Scientist: A loop proline sits at the heart of this site on a bacterial DsrE family protein, and the binder is a nanobody.

The target sequence is MKKVAIFVHAGENELGRAVHGLLYAQEIHEAGGEVKLIFDGQGTLWIPRFEDPSHPMNPLYKKVKDLGVIEACEYCAGAFGAKEDIQKASIASVNEYEGHASIAKLISEDYQIITL

The starting nanobody is EVQLLESGGGEVQPGGSLRLSCAASGSTLEFHFLSWYRQAPGKQREWVSTILDARNIYYAESVKGRFTISRDNAKNTLYLQMSSLRAEDTAVYYCARFDLYNSTGPGDKSYWGQGTLVTVKP

Modelled complex:
Amino acid sequence: MKKVAIFVHAGENELGRAVHGLLYAQEIHEAGGEVKLIFDGQGTLWIPRFEDPSHPMNPLYKKVKDLGVIEACEYCAGAFGAKEDIQKASIASVNEYEGHASIAKLISEDYQIITL
Amino acid sequence: EVQLLESGGGEVQPGGSLRLSCAASGSTLEFHFLSWYRQAPGKQREWVSTILDARNIYYAESVKGRFTISRDNAKNTLYLQMSSLRAEDTAVYYCARFDLYNSTGPGDKSYWGQGTLVTVKP
């Protein structure tokens, strides 16, 4: 079984990188892989952006969200002011390394890492 | 400067069909995701459909199965084929282009047309 963790760090003006996080997660899941899509750093702000029903990529985002694969770095969500929005969206927050998602734990669990 | 111009609106009977066009000038539509939005009188603008590429085409639930979005890159034109039209489809329809790769900083890099009116008779 393939295991992939996709970290999205894309900034506000990098919509293409954020959208490719969604596309990669969808493709890997459809191929039978185990995937985590982790919004990290300033990328945590993509959750409230994509949650807007009028956002043109909201349908793709909701499709990927419904797979149960989306997570957010808790520390970074707080730092960028996205924490309440992520909680309202029922997106899992991860905090396994000093409040951040733990990349070393993912690597030890045989996840391949993609960063966007 | 990118400019978008919608056409093809008009009056139609319930159950009828229309094809909307959105011609672009000033830059190619290729390699961008494109959307249709609509705004009924007294309502907020709502999303209708988005196309990124042949594998990533999405529709609002209210139009799914009745509307088809497509693009013709050679003509630099976006289309919305509407069928089985209903009274609730009456609205001004807008095309929009959203740039996936924009390095100009904060601020929205989206381009919108002026709209074309679709009226479905009661």
């Amino acid at each position: 079984m393939k295991k992939v963790a996709i970290f999205v760090h894309a900034g506000e003006n990098e919509l293409g990188r954020a959208v490719h996080g969604l596309l990669y997660a969808q493709e890997i899941h459809e191929a039978g892989g185990e995937v985590k899509l982790i919004f990290d750093g300033q990328g945590t702000l993509w959750i409230p952006r994509f949650e807007d029903p009028s956002h043109p990529m909201n349908p793709l985002y909701k499709k990927v969200k419904d797979l149960g694969v989306i997570e957010a770095c808790e520390y970074c969500a707080g730092a960028f002011g996205a924490k309440e929005d992520i909680q309202k969206a029922s997106i899992a927050s991860v905090n396994e390394y000093e409040g951040h998602a733990s990349i070393a734990k993912l690597i030890s669990e045989d996840y391949q890492i993609i960063t966007l | 400067e990118v400019q978008l111009l919608e056409s093809g609106g008009g009056e139609v009977q319930p159950g009828g069909s229309l094809r909307l066009s959105c011609a672009a000038s000033g830059s190619t539509l290729e390699f961008h995701f494109l959307s249709w939005y609509r705004q009924a009188p007294g309502k907020q603008r709502e999303w209708v459909s988005t196309i990124l590429d042949a594998r990533n085409i999405y529709y609002a639930e209210s139009v799914k199965g009745r509307f088809t979005i497509s693009r013709d890159n050679a003509k630099n034109t976006l289309y919305l084929q509407m069928s089985s039209l209903r009274a609730e489809d009456t609205a001004v329809y807008y095309c929009a282009r959203f740039d996936l790769y924009n390095s100009t900083g904060p601020g929205d890099k989206s381009y919108w047309g002026q709209g074309t009116l679709v009226t479905v008779k009661p």

Numbering runs sequentially along each chain, with no antibody scheme. How do they meet?

Colleague: Every structure and binding effect here is computed rather than measured. That proline is the target's P56. Around it, the binder's F98, F33, W47 and Y58 cover target P56, M57, P59 and L60, while binder Y37 and T50 hydrogen-bond to the loop's backbone. Binder L52 rests on target L23, and L100 and Y101 of CDR3 meet the target helix around G16.

Scientist: Would the Y58R candidate bind better or worse than the start?

Colleague: Worse, by prediction. In CDR2, the tyrosine lies against target P59 and L60, whereas the arginine candidate cannot be placed reliably. A flexible, charged side chain is probably a poor substitute for a ring on that nonpolar patch. The start remains the incumbent, our best design so far.

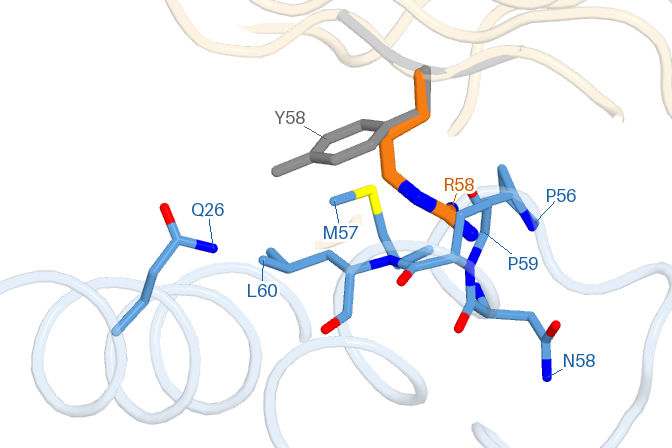
Y58R laid onto the earlier pose near target P59 and L60, with the old side chain gray, the new one orange and target residues blue. These views use one predicted model apiece and draw its polar contacts as dashes; the description keeps to bonds found in a majority of the models.

Scientist: What are F33W, L52F, F98I and L100P together likely to do to binding?

Colleague: Likely diminish it. The original residues contact target M57, L23, P56 and the G16 region, respectively, and no dependable complex emerges afterwards. Proline might disturb L100's backbone hydrogen bond to target G16, but any of these mutations could be responsible.

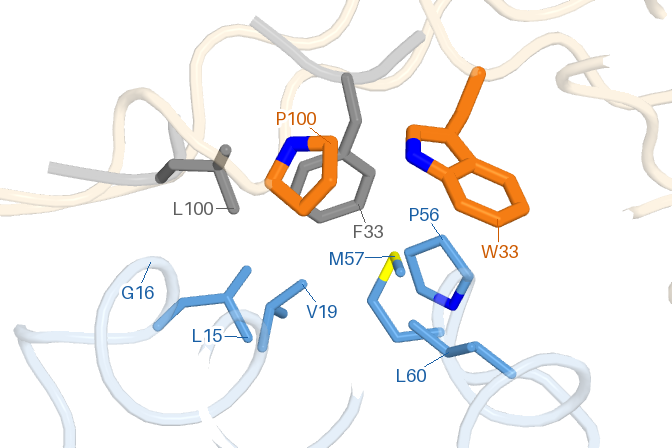
L100P and F33W with target G16, V19, P56 and M57.

Scientist: Is complex formation favoured or disfavoured by T50Y?

Colleague: Disfavoured, in the prediction. This CDR2 threonine hydrogen-bonds to the backbone of target P56. The candidate's placement is uncertain, but tyrosine is presumably too long to put its hydroxyl in the same spot.

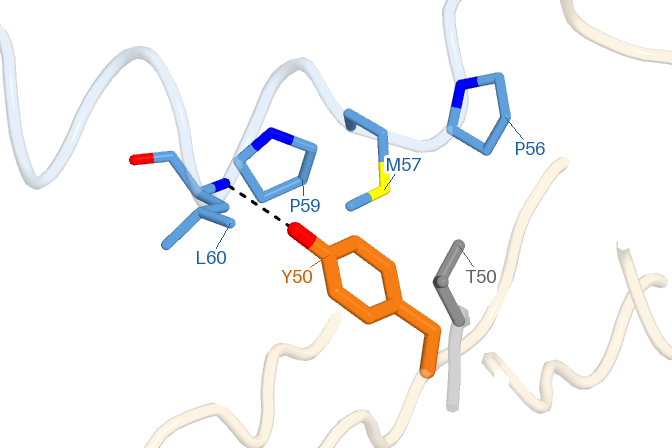
T50Y beside target P56, M57, P59 and L60.

Scientist: Would T104H bind better or worse than the incumbent?

Colleague: Neither; predicted binding is about the same. The CDR3 threonine only grazes target N13, and histidine finds no lasting partner, so little seems at stake. Binder W47 picks up contact with target S54, but the incumbent stays.

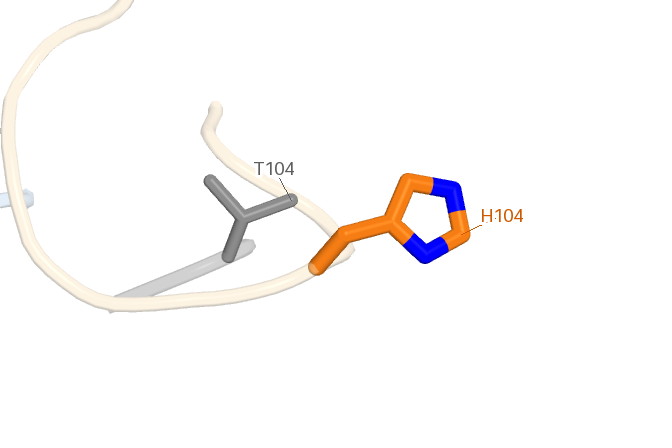
T104H, with the old binder laid onto the new pose and no target residue near enough to draw.

Scientist: What should F33G, Y58N, Y101F and G105E do to binding?

Colleague: They are expected to diminish it. Binder F33 and Y58 lose the rings that cover target M57, P59 and L60, Y101 loses the hydroxyl suited to bonding with target H20, and G105, skimming target N13, becomes charged. With no trustworthy model of the complex, lost nonpolar contact is plausible, though the effects can't be separated.

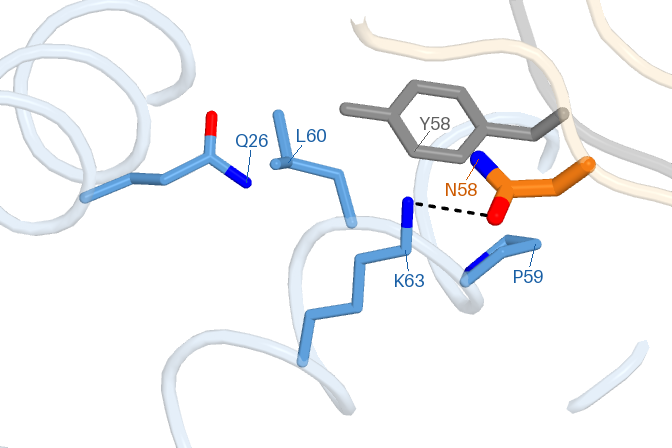
Y58N with target Q26, P59, L60 and K63.

Scientist: Does G107H favour or disfavour the complex?

Colleague: Neither; modelled formation is unaffected. This CDR3 position has no persistent target contact as glycine or histidine, which may explain its indifference. The mutation isn't kept.

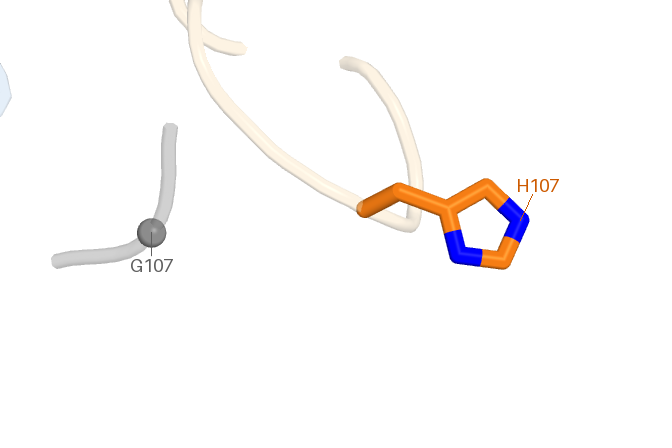
G107H, with the old binder superimposed on the new pose and no target residue within drawing range.

Scientist: Would a candidate with Y58H, F98R, Y101L and G105S bind better or worse?

Colleague: Worse, as computed. The binder's original aromatics meet target P59 and L60, P56, and G16 and H20, while its glycine just brushes target N13. The replacements yield no convincing arrangement. Changing rings in both CDR2 and CDR3 may undermine the fit, but no single mutation can be blamed.

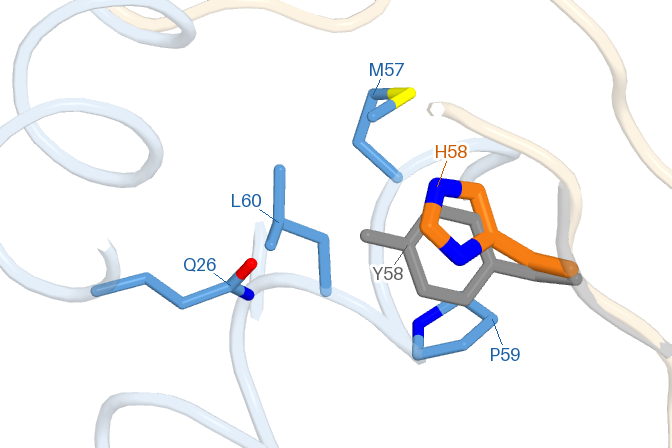
Y58H laid onto the earlier pose, near target M57, P59 and L60.

Scientist: What's F33L likely to do to binding?

Colleague: Likely enhance it greatly. In CDR1, phenylalanine contacts target M57, whereas leucine nestles against both P56 and M57. Binder Y58 now reaches M57 too. My inference is that a smaller, branched side chain that is still hydrophobic lets the target loop settle more snugly. This candidate becomes the incumbent.

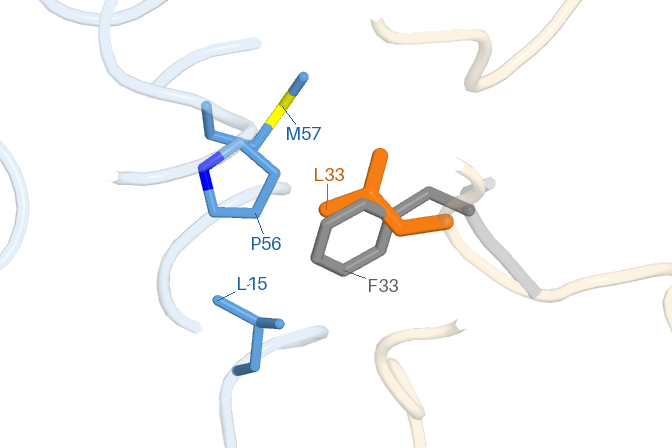
F33L with target L15, P56 and M57.

Scientist: Is complex formation favoured by P106G, or disfavoured?

Colleague: Neither, according to the prediction. The CDR3 proline lightly touches target N13, and glycine makes similarly faint contact with E12 and N13. Extra backbone freedom apparently adds little here, so the incumbent keeps its proline.

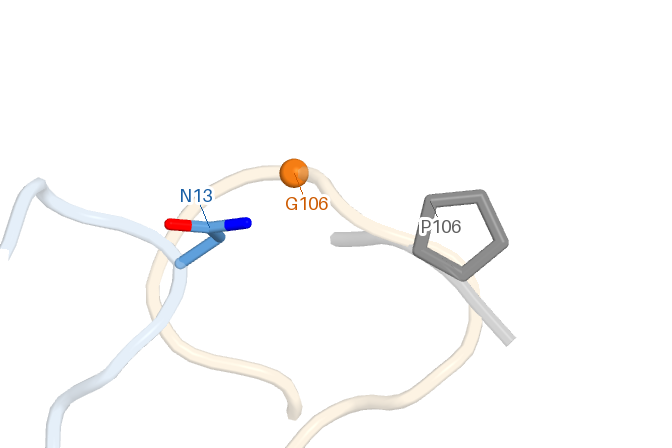
P106G near target N13, with the old binder laid onto the new pose.

Scientist: Would L33D with Y101W bind better or worse than the incumbent?

Colleague: Far worse, by prediction. Binder L33 covers target P56 and M57, and Y101 meets G16 and bonds to H20; the candidate has no reliable placement. Burying aspartate's charge against nonpolar residues should be costly, although the bulkier tryptophan may contribute.

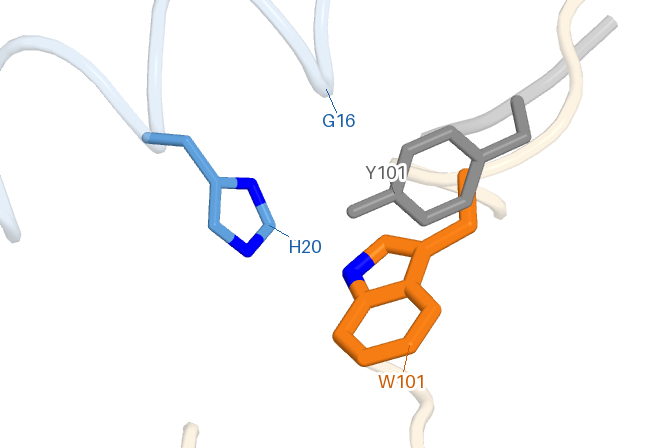
Y101W beside target G16 and H20.

Scientist: And the likely effect of L33N with N56D?

Colleague: A large drop in predicted binding. The binder again loses its leucine against target P56 and M57, while N56, in CDR2, has only glancing contact with target L23, Q26 and L60 to lose. The new contacts can't be determined. Asparagine is near leucine's size, so I suspect its polarity, but the added charge at 56 could also hurt.

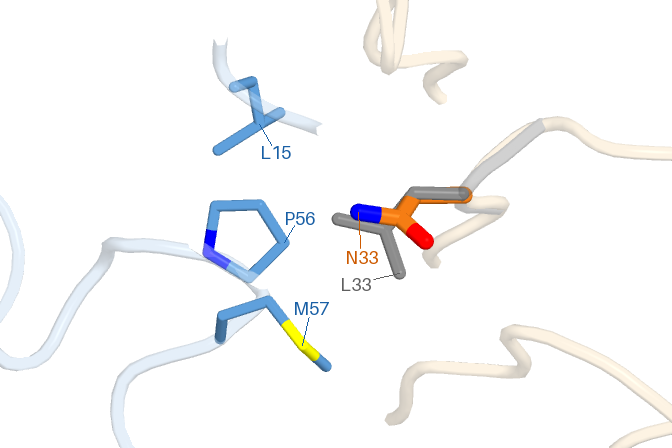
L33N laid onto the earlier pose, with target L15, P56 and M57.

Scientist: Do F98W and P106G together favour or disfavour the complex?

Colleague: They favour it in the model, and both enter the incumbent. Tryptophan keeps CDR3's contact with target P56. Binder G106 and N102 gain backbone hydrogen bonds to target N13, and L100 gains one to target L15. Binder Y101 leaves target G16 and H20 for E14. Since P106G alone changes little, the larger ring probably matters, perhaps with glycine helping the loop adjust.

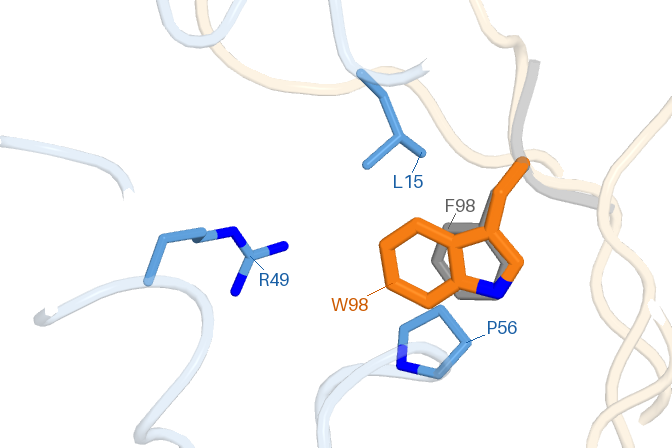
F98W with target L15, R49 and P56.

Scientist: Better or worse binding with L52Y and N56W?

Colleague: Worse, as modelled. Tryptophan takes up contact with target L23, but position 52 gives it up, the tyrosine merely skimming target H20. Binder R55 also loses a salt bridge to target E30. CDR2 may not accommodate both large rings at once.

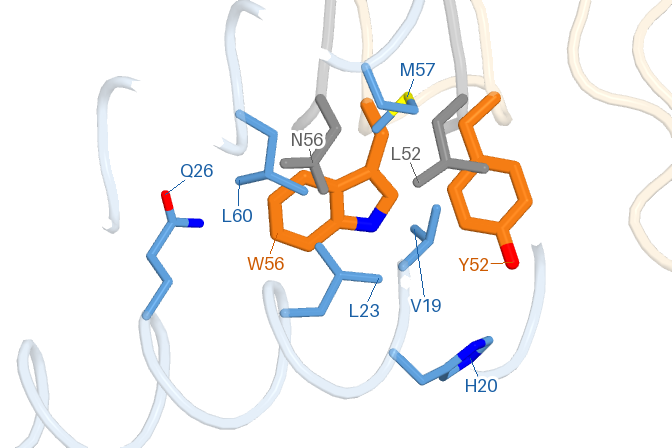
N56W and L52Y with target V19, H20, L23 and Q26.

Scientist: What are W98F and G105P likely to do?

Colleague: Likely diminish binding. Phenylalanine still sits on target P56, while proline loses glycine's slight touch on target N13. Binder L100 gains contact with target V19, but the backbone bonds from L100 to target L15 and from N102 to target N13 disappear, as does Y101's contact with target E14. The smaller ring, the stiffer backbone or both could be unsettling CDR3.

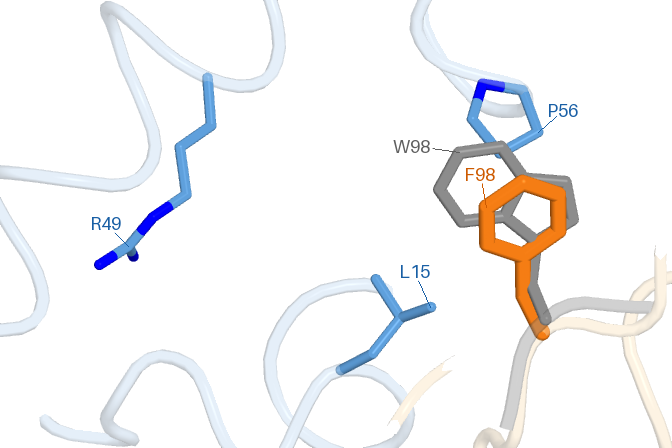
W98F with target L15, R49 and P56.

Scientist: Is the complex favoured or disfavoured by N102T?

Colleague: Disfavoured, by prediction. Threonine preserves the backbone bond to target N13 but loses asparagine's close fit against that residue, and binder G106's bond to N13 goes too. A side chain branching so near the backbone may suit this stretch of CDR3 less well.

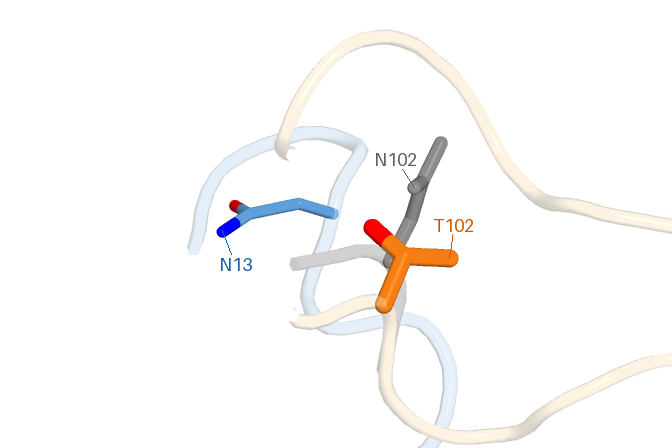
N102T beside target N13.

Scientist: Would F31G, D53N, N56R and D108E together bind better or worse?

Colleague: Better, as computed, making this the incumbent. Binder positions 31 and 53 have no stable target contact before or after. Where N56 only grazes the surface, arginine lies along target L23 and hydrogen-bonds to Q26. In CDR3, glutamate keeps aspartate's salt bridge to target R49 and hydrogen bonds to E12 and H55, while trading contact with L15 for W46 and R49. Binder W47 gains target S54, though R55's salt bridge and G106's backbone bond are lost. Longer reach at 56 and 108 plausibly helps, but neither mutation is tested alone.

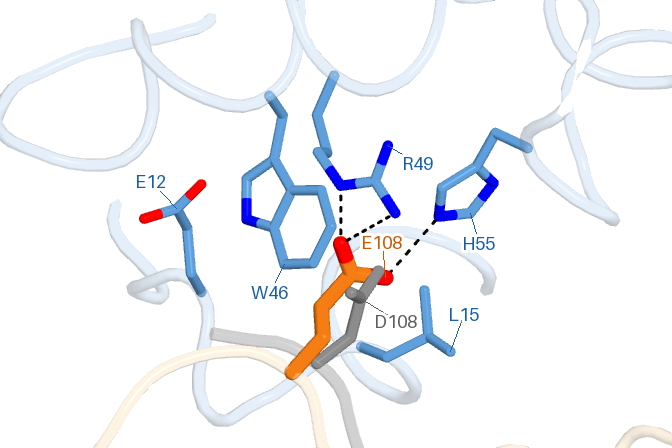
D108E with target E12, L15, W46, R49 and H55.

Scientist: What would Y58K, W98Q, N102L and G106E likely do to binding?

Colleague: Likely diminish it severely. In the incumbent, Y58 spans target M57, P59, L60 and K63, W98 covers P56, N102 holds N13, and G106 brushes E12 and N13. No credible complex is found for the candidate. Exchanging those rings for flexible polar chains is a reasonable suspect, though the other mutations may share the blame.

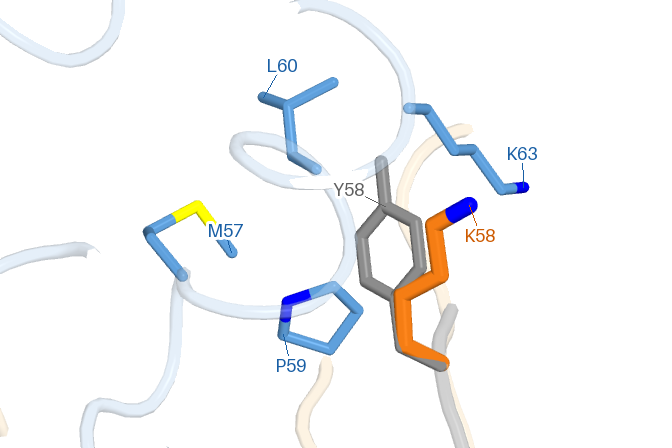
Y58K laid onto the earlier pose, with target M57, P59, L60 and K63.

Scientist: Which design comes out best overall?

Colleague: The one carrying F31G, F33L, D53N, N56R, F98W, P106G and D108E. It is predicted to bind far better than the start, with a confidently modelled interface.

Its sequence is EVQLLESGGGEVQPGGSLRLSCAASGSTLEGHLLSWYRQAPGKQREWVSTILNARRIYYAESVKGRFTISRDNAKNTLYLQMSSLRAEDTAVYYCARWDLYNSTGGGEKSYWGQGTLVTVKP

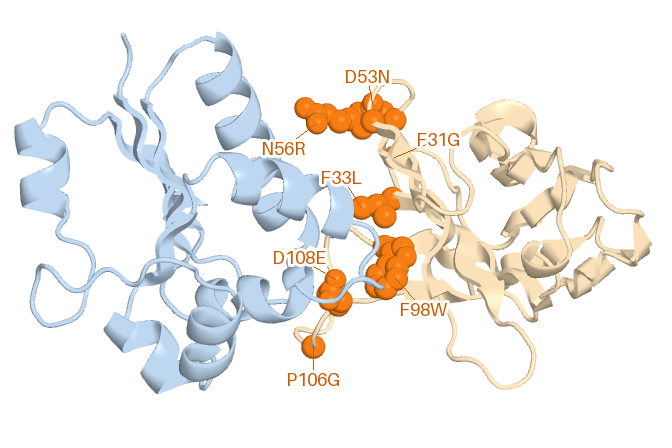
The whole final complex, with the target pale blue, the binder pale orange and side chains that differ from the start as orange spheres.

Scientist: So what does this target want from a binder?

Colleague: The predictions favour a fitted hydrophobic cover over target P56, M57, P59 and L60. On the binder, that means leucine at 33, the clearest single improvement, with tyrosine at 58, tryptophan at 98 and framework W47 alongside. A compact threonine at 50 and framework Y37 supply hydrogen bonds to the target loop's backbone.

Around that core, they favour a CDR3 whose backbone pairs with target E12 to G16, with leucine at 100, asparagine at 102 and an acidic side chain at 108 facing target R49. Arginine at binder 56 suits target L23 and Q26, though its support comes from a combined candidate.

They disfavour arginine at binder 58, tyrosine at 50 and threonine at 102. Less certainly, because those mutations come in groups, they argue against polar residues at 33 or 98, added prolines at 100 or 105, and large rings at both 52 and 56.